# Mutating an antibody Fv against a Crocinitomicaceae Kazal-like protein

An isoleucine sits in a loop of the target, between a cysteine and a glutamate, and both chains of the starting antibody reach toward it. The target is a Kazal-like domain-containing protein from a Crocinitomicaceae bacterium. Every structure and effect on binding here is a computational prediction, not a measurement.

Target sequence: MKVLKSTLLGIATLIGIVSSCDKQKNNCVDTPTANSANCIDSTLIDLTGACIEVYDPVCGCNGETYSNSCHATTYGGVTSYTNGECCD

Starting Fv: VH: QVQLQQSGAELARPGASVKLSCKASGYTFTKYSISWVKQRTGQGLEWIGENTINPGIIYHNEKFRGKATLTADKSSSTAYVQLSSLTSEDSAVYFCARLDHSDGWDYWGQGTLVTVSA VL: DVLMTQTPLSLPVSLGDQASISCRSSQSLQHSDGKNYLEWYLQKPGQSPKLLIYKASNRFSGVPDRFSGSGSGTDFTLKISRVEAEDLGVYYCFQQSRLPLTFGGGTKLEIK

The two are predicted to dock like this:
Amino acid sequence: MKVLKSTLLGIATLIGIVSSCDKQKNNCVDTPTANSANCIDSTLIDLTGACIEVYDPVCGCNGETYSNSCHATTYGGVTSYTNGECCD
Amino acid sequence: QVQLQQSGAELARPGASVKLSCKASGYTFTKYSISWVKQRTGQGLEWIGENTINPGIIYHNEKFRGKATLTADKSSSTAYVQLSSLTSEDSAVYFCARLDHSDGWDYWGQGTLVTVSA
Amino acid sequence: DVLMTQTPLSLPVSLGDQASISCRSSQSLQHSDGKNYLEWYLQKPGQSPKLLIYKASNRFSGVPDRFSGSGSGTDFTLKISRVEAEDLGVYYCFQQSRLPLTFGGGTKLEIK
């Protein structure tokens, strides 16, 4: 039970819930919808396969940014992706 | 032993198309990507694109989009590049090369000379 | 496009000399994973290119230890500690960090 942080209970109200995670990348893309009931299809995964290492990012249906579409599919098993980095 | 055997020299007229082949042996074809590289006589090297083979994603140099079409036939372990609407600027040696993960192109074909002449 | 500038264009040496070839990129080749995907290839006359160095500093299998690569970001160097006759040819740097993948213009190593 991670209620420790709510020990801020004394305060409160005004929460500066200031999160460094509020920084959003410009020109990011929304997480796409999976093409199937499951975003990850393990039959796509081949960790011994070779992928080009170029940075040409895609946003997977699992909300993860992959360095390129080969990494998303061959290493990540992602069934659908959109070109660009995911928005948080 | 890994080998990439390319098809023979091509002599073509302007406006024609040619399809060059790169037959792989000695390894599991679907585990590696194949890149294509152009070298004009006495000039440097120019990357055309890469076929990942499996999953079959093609990465293009935009300079060659529309000029070069990359395909493969998994059953014959052969990669292809088709060059369309040929001009004298397409006269060159064309190499195929295999990508070994992030370690670069460890095996190259012997090259195929394409000559475009009126 | 990432422009890869090699210097010198021609490098005459005597056998046994040290040779040094520079490759400078117009943009950092450092990938989001922190690695520099910079490679060196040798093309001997009448042959296909052969991989020498990958990820800036790793020698490919079978490459003699007289070859070494160094550098990061935009500035990379290939050194040959003692040039042998079999080292003759054109050396290319190559980046695969950004599309399109690009080669340097080449450096011709000439003996004499």

HC and LC mark the antibody's heavy and light chains, each numbered sequentially. At the start, HC Glu50, HC Tyr59, HC Leu99 and LC Leu101 surround that isoleucine, target Ile52. HC Lys31 forms a salt bridge with target Asp46, while LC Gln96 and Ser97 pair backbone to backbone with target Val54 and Tyr55.

## HC L99M

HC L99M is likely detrimental to binding, relative to the starting design. In CDR-H3, Leu99 rests against target Ile52. With methionine the complex has no reliable pose, so new contacts cannot be read. A branched side chain may fit here better than a longer, more flexible one. Leucine stays.

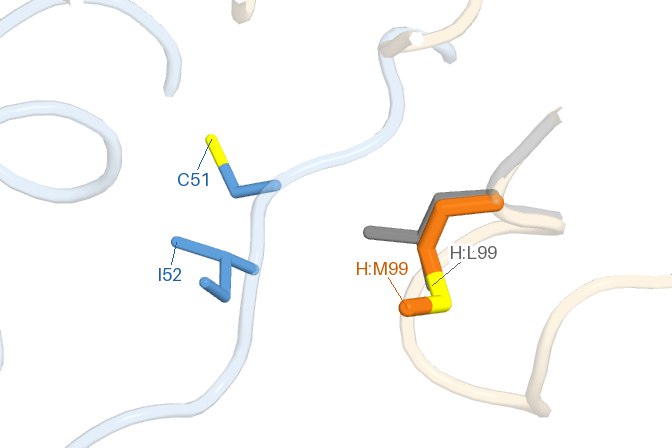
HC L99M, overlaid on the earlier pose near target Cys51 and Ile52, with the old side chain gray, the new one orange and the target blue. These views use one predicted model apiece and draw its polar contacts as dashes; a bond that most other predictions lack is treated as absent in the text.

## LC S97R/L101R

Judged against the starting design, the LC S97R/L101R mutant's predicted hold is far looser. In CDR-L3, Ser97 bonds to the backbone of target Tyr55, and Leu101 covers target Ile52 and Val54. The mutant cannot be placed with confidence. Burying a charge against those hydrocarbon side chains is a plausible cost, but the arginines are not tested separately. Both are dropped.

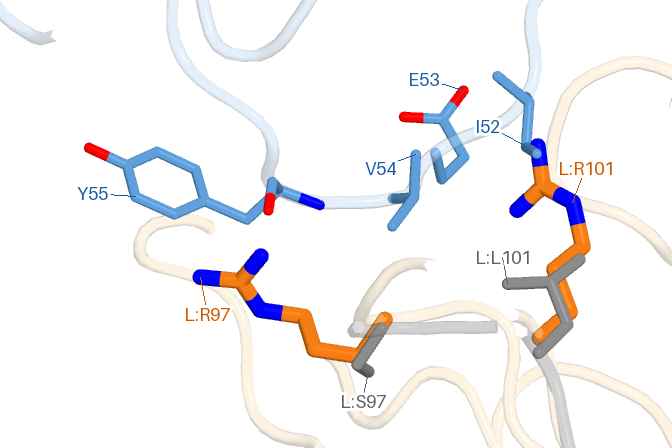
LC S97R/L101R, overlaid on the earlier pose near target Ile52, Glu53, Val54 and Tyr55.

## LC D33Y

The computed effect of LC D33Y on binding is an improvement over the start. Asp33, in CDR-L1, has no stable contact, whereas tyrosine lies against target Tyr55 and Ser67. The added aromatic surface seems to outweigh losing the LC His31 hydrogen bond to the target Glu53 backbone and the LC Ser32 contact with target Tyr55. This becomes the best design so far.

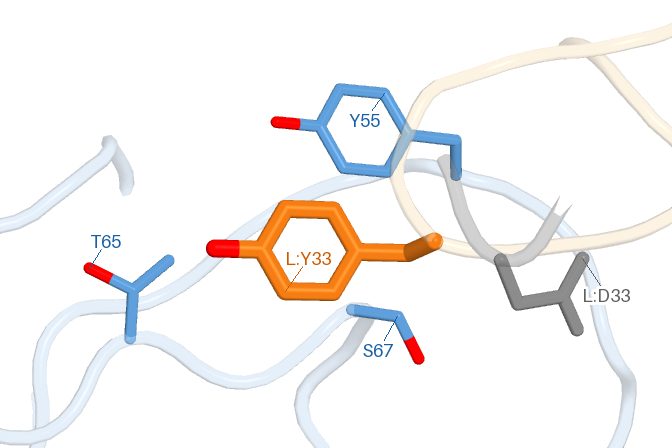
LC D33Y with target Tyr55, Thr65 and Ser67.

## LC S32I

Per the model, binding after LC S32I moves neither up nor down from the best design so far. Ser32 only grazes target Tyr55, and isoleucine makes fuller contact. However, HC His101 loses a hydrogen bond to the target Gly49 backbone, which may offset the gain. The mutation is not kept.

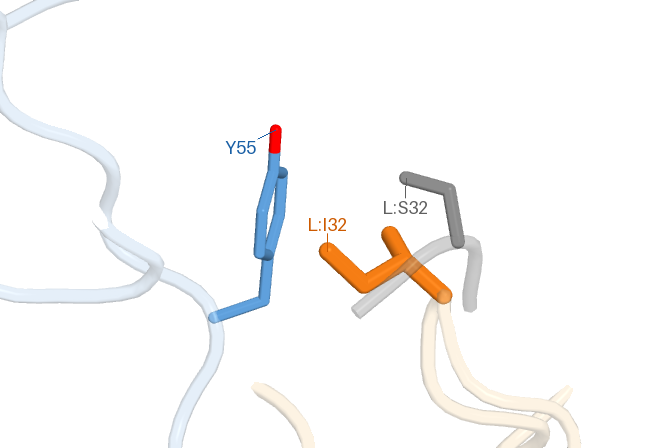
LC S32I beside target Tyr55.

## HC T52D with LC S32P

The modeled complex suggests that HC T52D with LC S32P tightens binding over the best design so far. In CDR-H2, Thr52 touches target Cys70. Aspartate keeps that contact, adds target Cys51 and hydrogen-bonds to the target Ile52 backbone, a natural partner for a short carboxylate. LC Pro32 settles against target Tyr55 and may stiffen CDR-L1.

Elsewhere, HC Pro55 meets target Cys70, and LC His31 and Tyr33 bond to the backbone of target Glu53 and Thr65, respectively. HC Tyr59 loses its bond to the target Ser69 backbone, while HC Leu99 and Ser102 slip off target Ile52 and Glu53. Both mutations carry forward, and the credit cannot be divided.

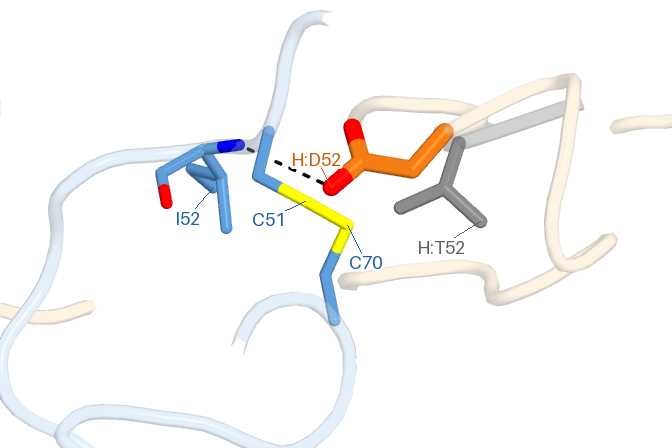
HC T52D with target Cys51, Ile52 and Cys70.

## HC H101N with LC S97V

The mutant carrying HC H101N and LC S97V is predicted to be less able to bind than the best design so far. His101, in CDR-H3, sits against target Ala50, while the smaller asparagine only brushes target Gly49 and Ala50. Val97 preserves the backbone bond to target Tyr55, but LC Tyr33 loses its bond to target Thr65. The missing histidine ring is a possible cause, though it is not isolated. Neither is kept.

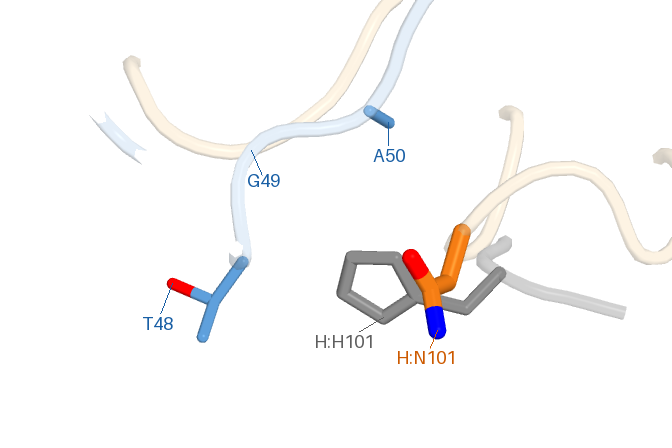
HC H101N with target Thr48, Gly49 and Ala50.

## HC D103W with LC Y33F

HC D103W with LC Y33F is likely neutral for binding, relative to the best design so far. HC position 103 makes no lasting contact as either residue. Phe33 lacks the hydroxyl and loses the bond to the target Thr65 backbone, but still covers target Tyr55, Thr65 and Ser67 and adds Tyr66. LC Gln96 and Leu101 also gain contacts along target Ile52 to Val54. The ring may matter more than its hydroxyl. The pair is set aside.

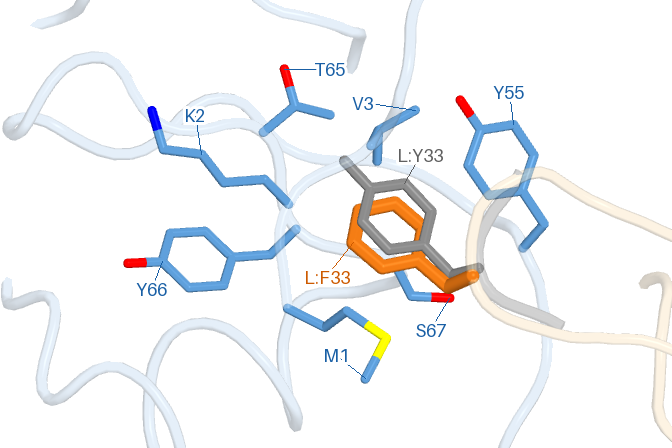
LC Y33F with target residues including Tyr55, Thr65, Tyr66 and Ser67.

## HC S33G

Judged against the best design so far, the HC S33G mutant's modeled hold is firmer. Ser33, in CDR-H1, skims target Ala50, Cys51 and Ile52, and glycine skims only Ala50. The gains appear at HC Tyr59, which now contacts target Val54 and Asn68 and regains its bond to the target Ser69 backbone. Removing the side chain may let the target seat more closely. Glycine carries forward.

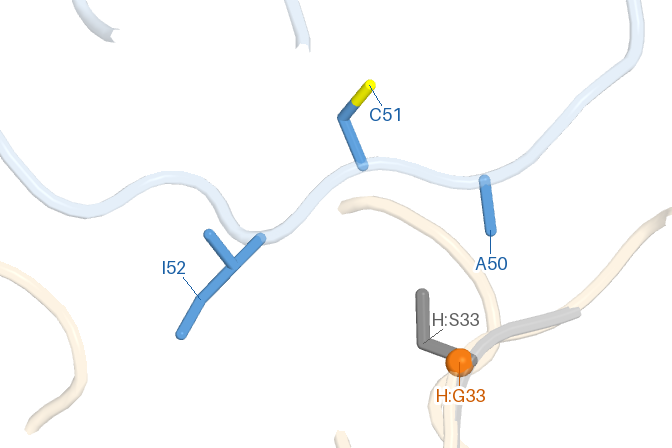
HC S33G with target Ala50, Cys51 and Ile52.

## LC L101P

The predicted effect of LC L101P, judged against the best design so far, is neutral. Proline keeps leucine's contact with target Val54 but leaves Ile52, which HC Trp105 now touches. HC His101 trades backbone bonds with target Thr48 and Ala50 for a bond to target Tyr75, and HC Tyr59 leaves target Val54. Neighbors appear to compensate for the smaller residue. Leucine stays.

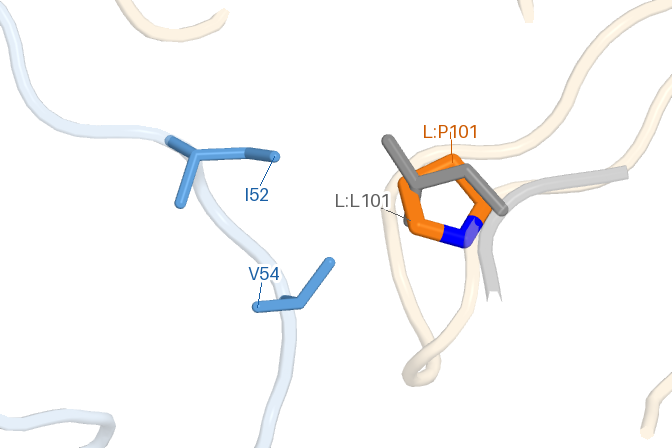
LC L101P with target Ile52 and Val54.

## HC S102N

Per the model, HC S102N leaves binding about level with the best design so far. Ser102, in CDR-H3, touches target Glu53, while asparagine finds no steady partner. HC His101 swaps its bonds to the target Thr48 and Ala50 backbone for one to Leu47 and rests on Thr48, and HC Leu99 gains target Cys51. The loop seems to rearrange at little net cost. Serine stays.

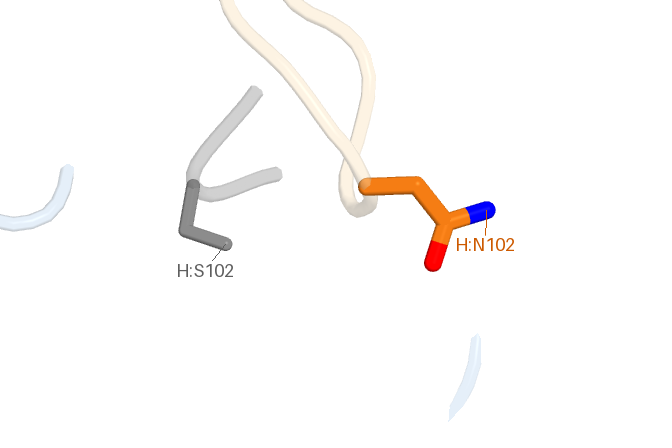
HC S102N, with the old binder overlaid on the new pose and no target residue near enough to draw.

## HC H101P with LC H31N

The modeled complex suggests that HC H101P with LC H31N loosens binding, versus the best design so far. HC His101 hydrogen-bonds to the backbone of target Thr48, Gly49 and Ala50. Proline cannot donate such bonds and retains only contact with Ala50. LC His31 bonds to the target Glu53 backbone and leans on Tyr55, whereas asparagine holds neither.

HC Ser102 also leaves target Glu53 and LC Tyr33 leaves target Thr65, although LC Gln96 gains target Ile52. Either histidine, or both, could account for the decline. Both are retained.

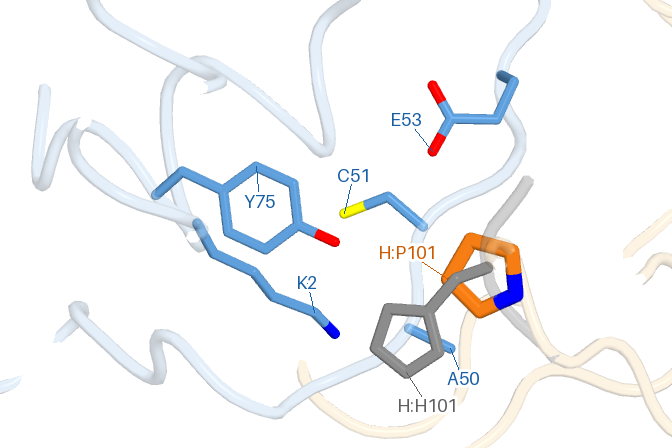
HC H101P, with the old binder overlaid on the new pose, near target residues including Ala50, Cys51, Glu53 and Tyr75.

## LC L101F

LC L101F is expected to leave the antibody far less able to bind than the best design so far. Leucine fits against target Ile52 and Val54, but phenylalanine yields no trustworthy pose. Since proline is tolerated here, the likely problem is a ring too large for the space. The mutation is dropped.

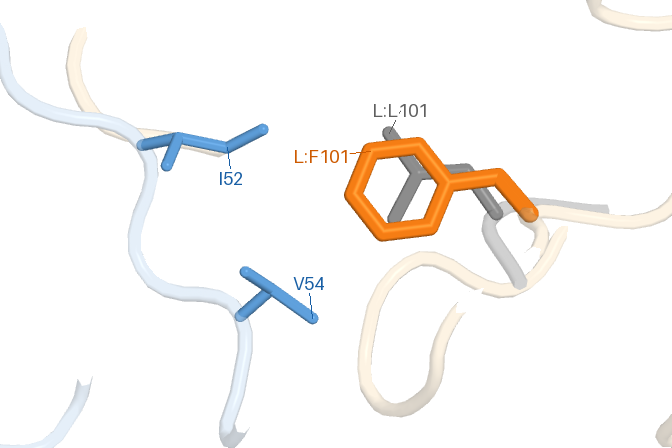
LC L101F with target Ile52 and Val54.

## HC E50F

HC E50F is likely very detrimental to binding, relative to the best design so far. Both glutamate and phenylalanine at this CDR-H2 position touch target Ile52. However, HC Asp52 loses its contacts with target Cys51 and Ile52, including the backbone bond, while HC Tyr32 gains target Ala50. The rigid ring may push the target loop away from the aspartate. Glutamate stays.

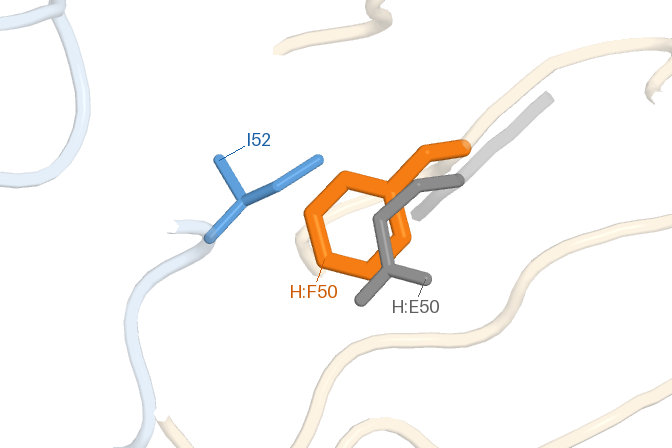
HC E50F beside target Ile52.

## LC S97N

Judged against the best design so far, the LC S97N mutant's computed hold is neither firmer nor looser. The bond to target Tyr55 runs between backbones and survives, as it does with valine. LC Tyr33 loses its bond to target Thr65 at no evident cost. Serine stays.

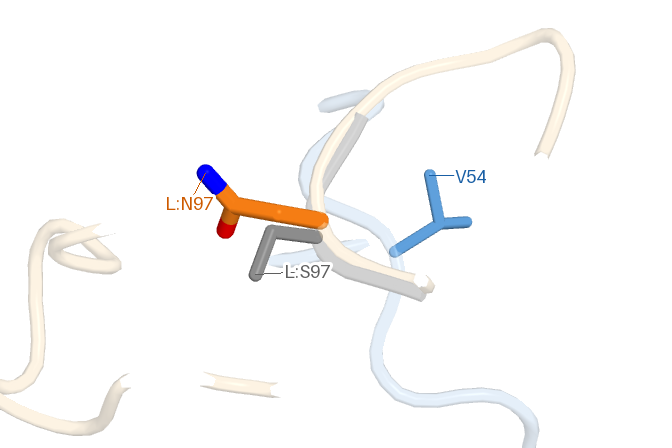
LC S97N near target Val54.

## HC G33Q/N54S

The predicted effect of HC G33Q/N54S is a reduction in binding from the best design so far. Where glycine only grazes target Ala50, glutamine reaches target Ile52. Ser54, in CDR-H2, gives up asparagine's faint contacts with target Asp46 and Thr74. HC Asp52 loses target Cys51 and its bond to the Ile52 backbone, and HC Lys31 no longer packs against target Asp46. Crowding at position 33 would fit the earlier gain from glycine, but N54S may contribute. Neither is kept.

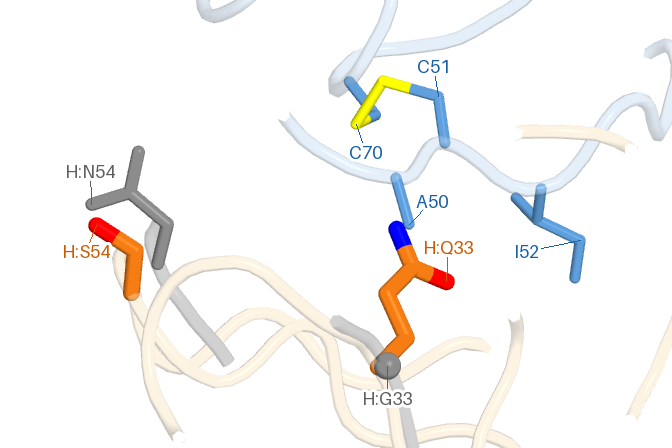
HC G33Q/N54S, with the old binder overlaid on the new pose, near target Ala50, Cys51, Ile52 and Cys70.

## The resulting design

The best design overall carries HC S33G/T52D and LC S32P/D33Y. Its interface is modeled with confidence, and it is predicted to bind far better than the start.

Final Fv: VH: QVQLQQSGAELARPGASVKLSCKASGYTFTKYGISWVKQRTGQGLEWIGENDINPGIIYHNEKFRGKATLTADKSSSTAYVQLSSLTSEDSAVYFCARLDHSDGWDYWGQGTLVTVSA VL: DVLMTQTPLSLPVSLGDQASISCRSSQSLQHPYGKNYLEWYLQKPGQSPKLLIYKASNRFSGVPDRFSGSGSGTDFTLKISRVEAEDLGVYYCFQQSRLPLTFGGGTKLEIK

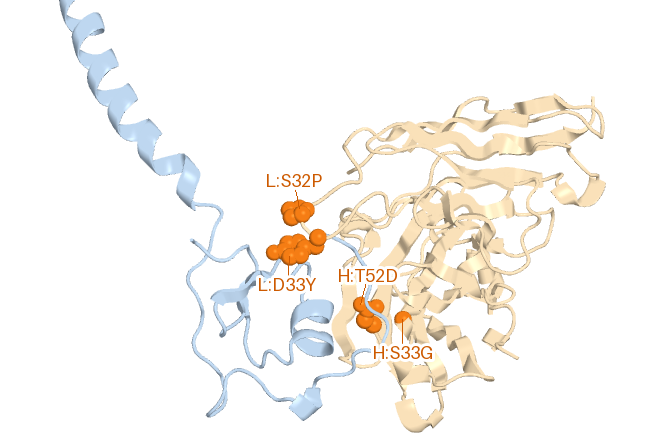
The whole final complex, with the target pale blue, the antibody pale orange and side chains that differ from the start as orange spheres.

## What this target wants

The predictions favor a close, uncrowded fit around target Ile52 and Val54: leucine at HC 99, leucine or proline at LC 101, glutamate at HC 50 and glycine at HC 33.

The backbone of the same target loop offers hydrogen bonds, which the favored design takes with HC Asp52, HC His101, LC His31 and the main chain of LC 96 and 97. HC Lys31 supplies a positive charge for target Asp46, and HC Tyr59 provides a ring and hydroxyl for target Asn68 to Cys70. Beside target Tyr55, the predictions favor an aromatic ring at LC 33, with Pro32 alongside.

They disfavor phenylalanine at HC 50 or LC 101, methionine at HC 99 and the arginine pair in CDR-L3. Replacing HC His101 or enlarging HC Gly33 also looks risky, though those changes are only tested in combination with others.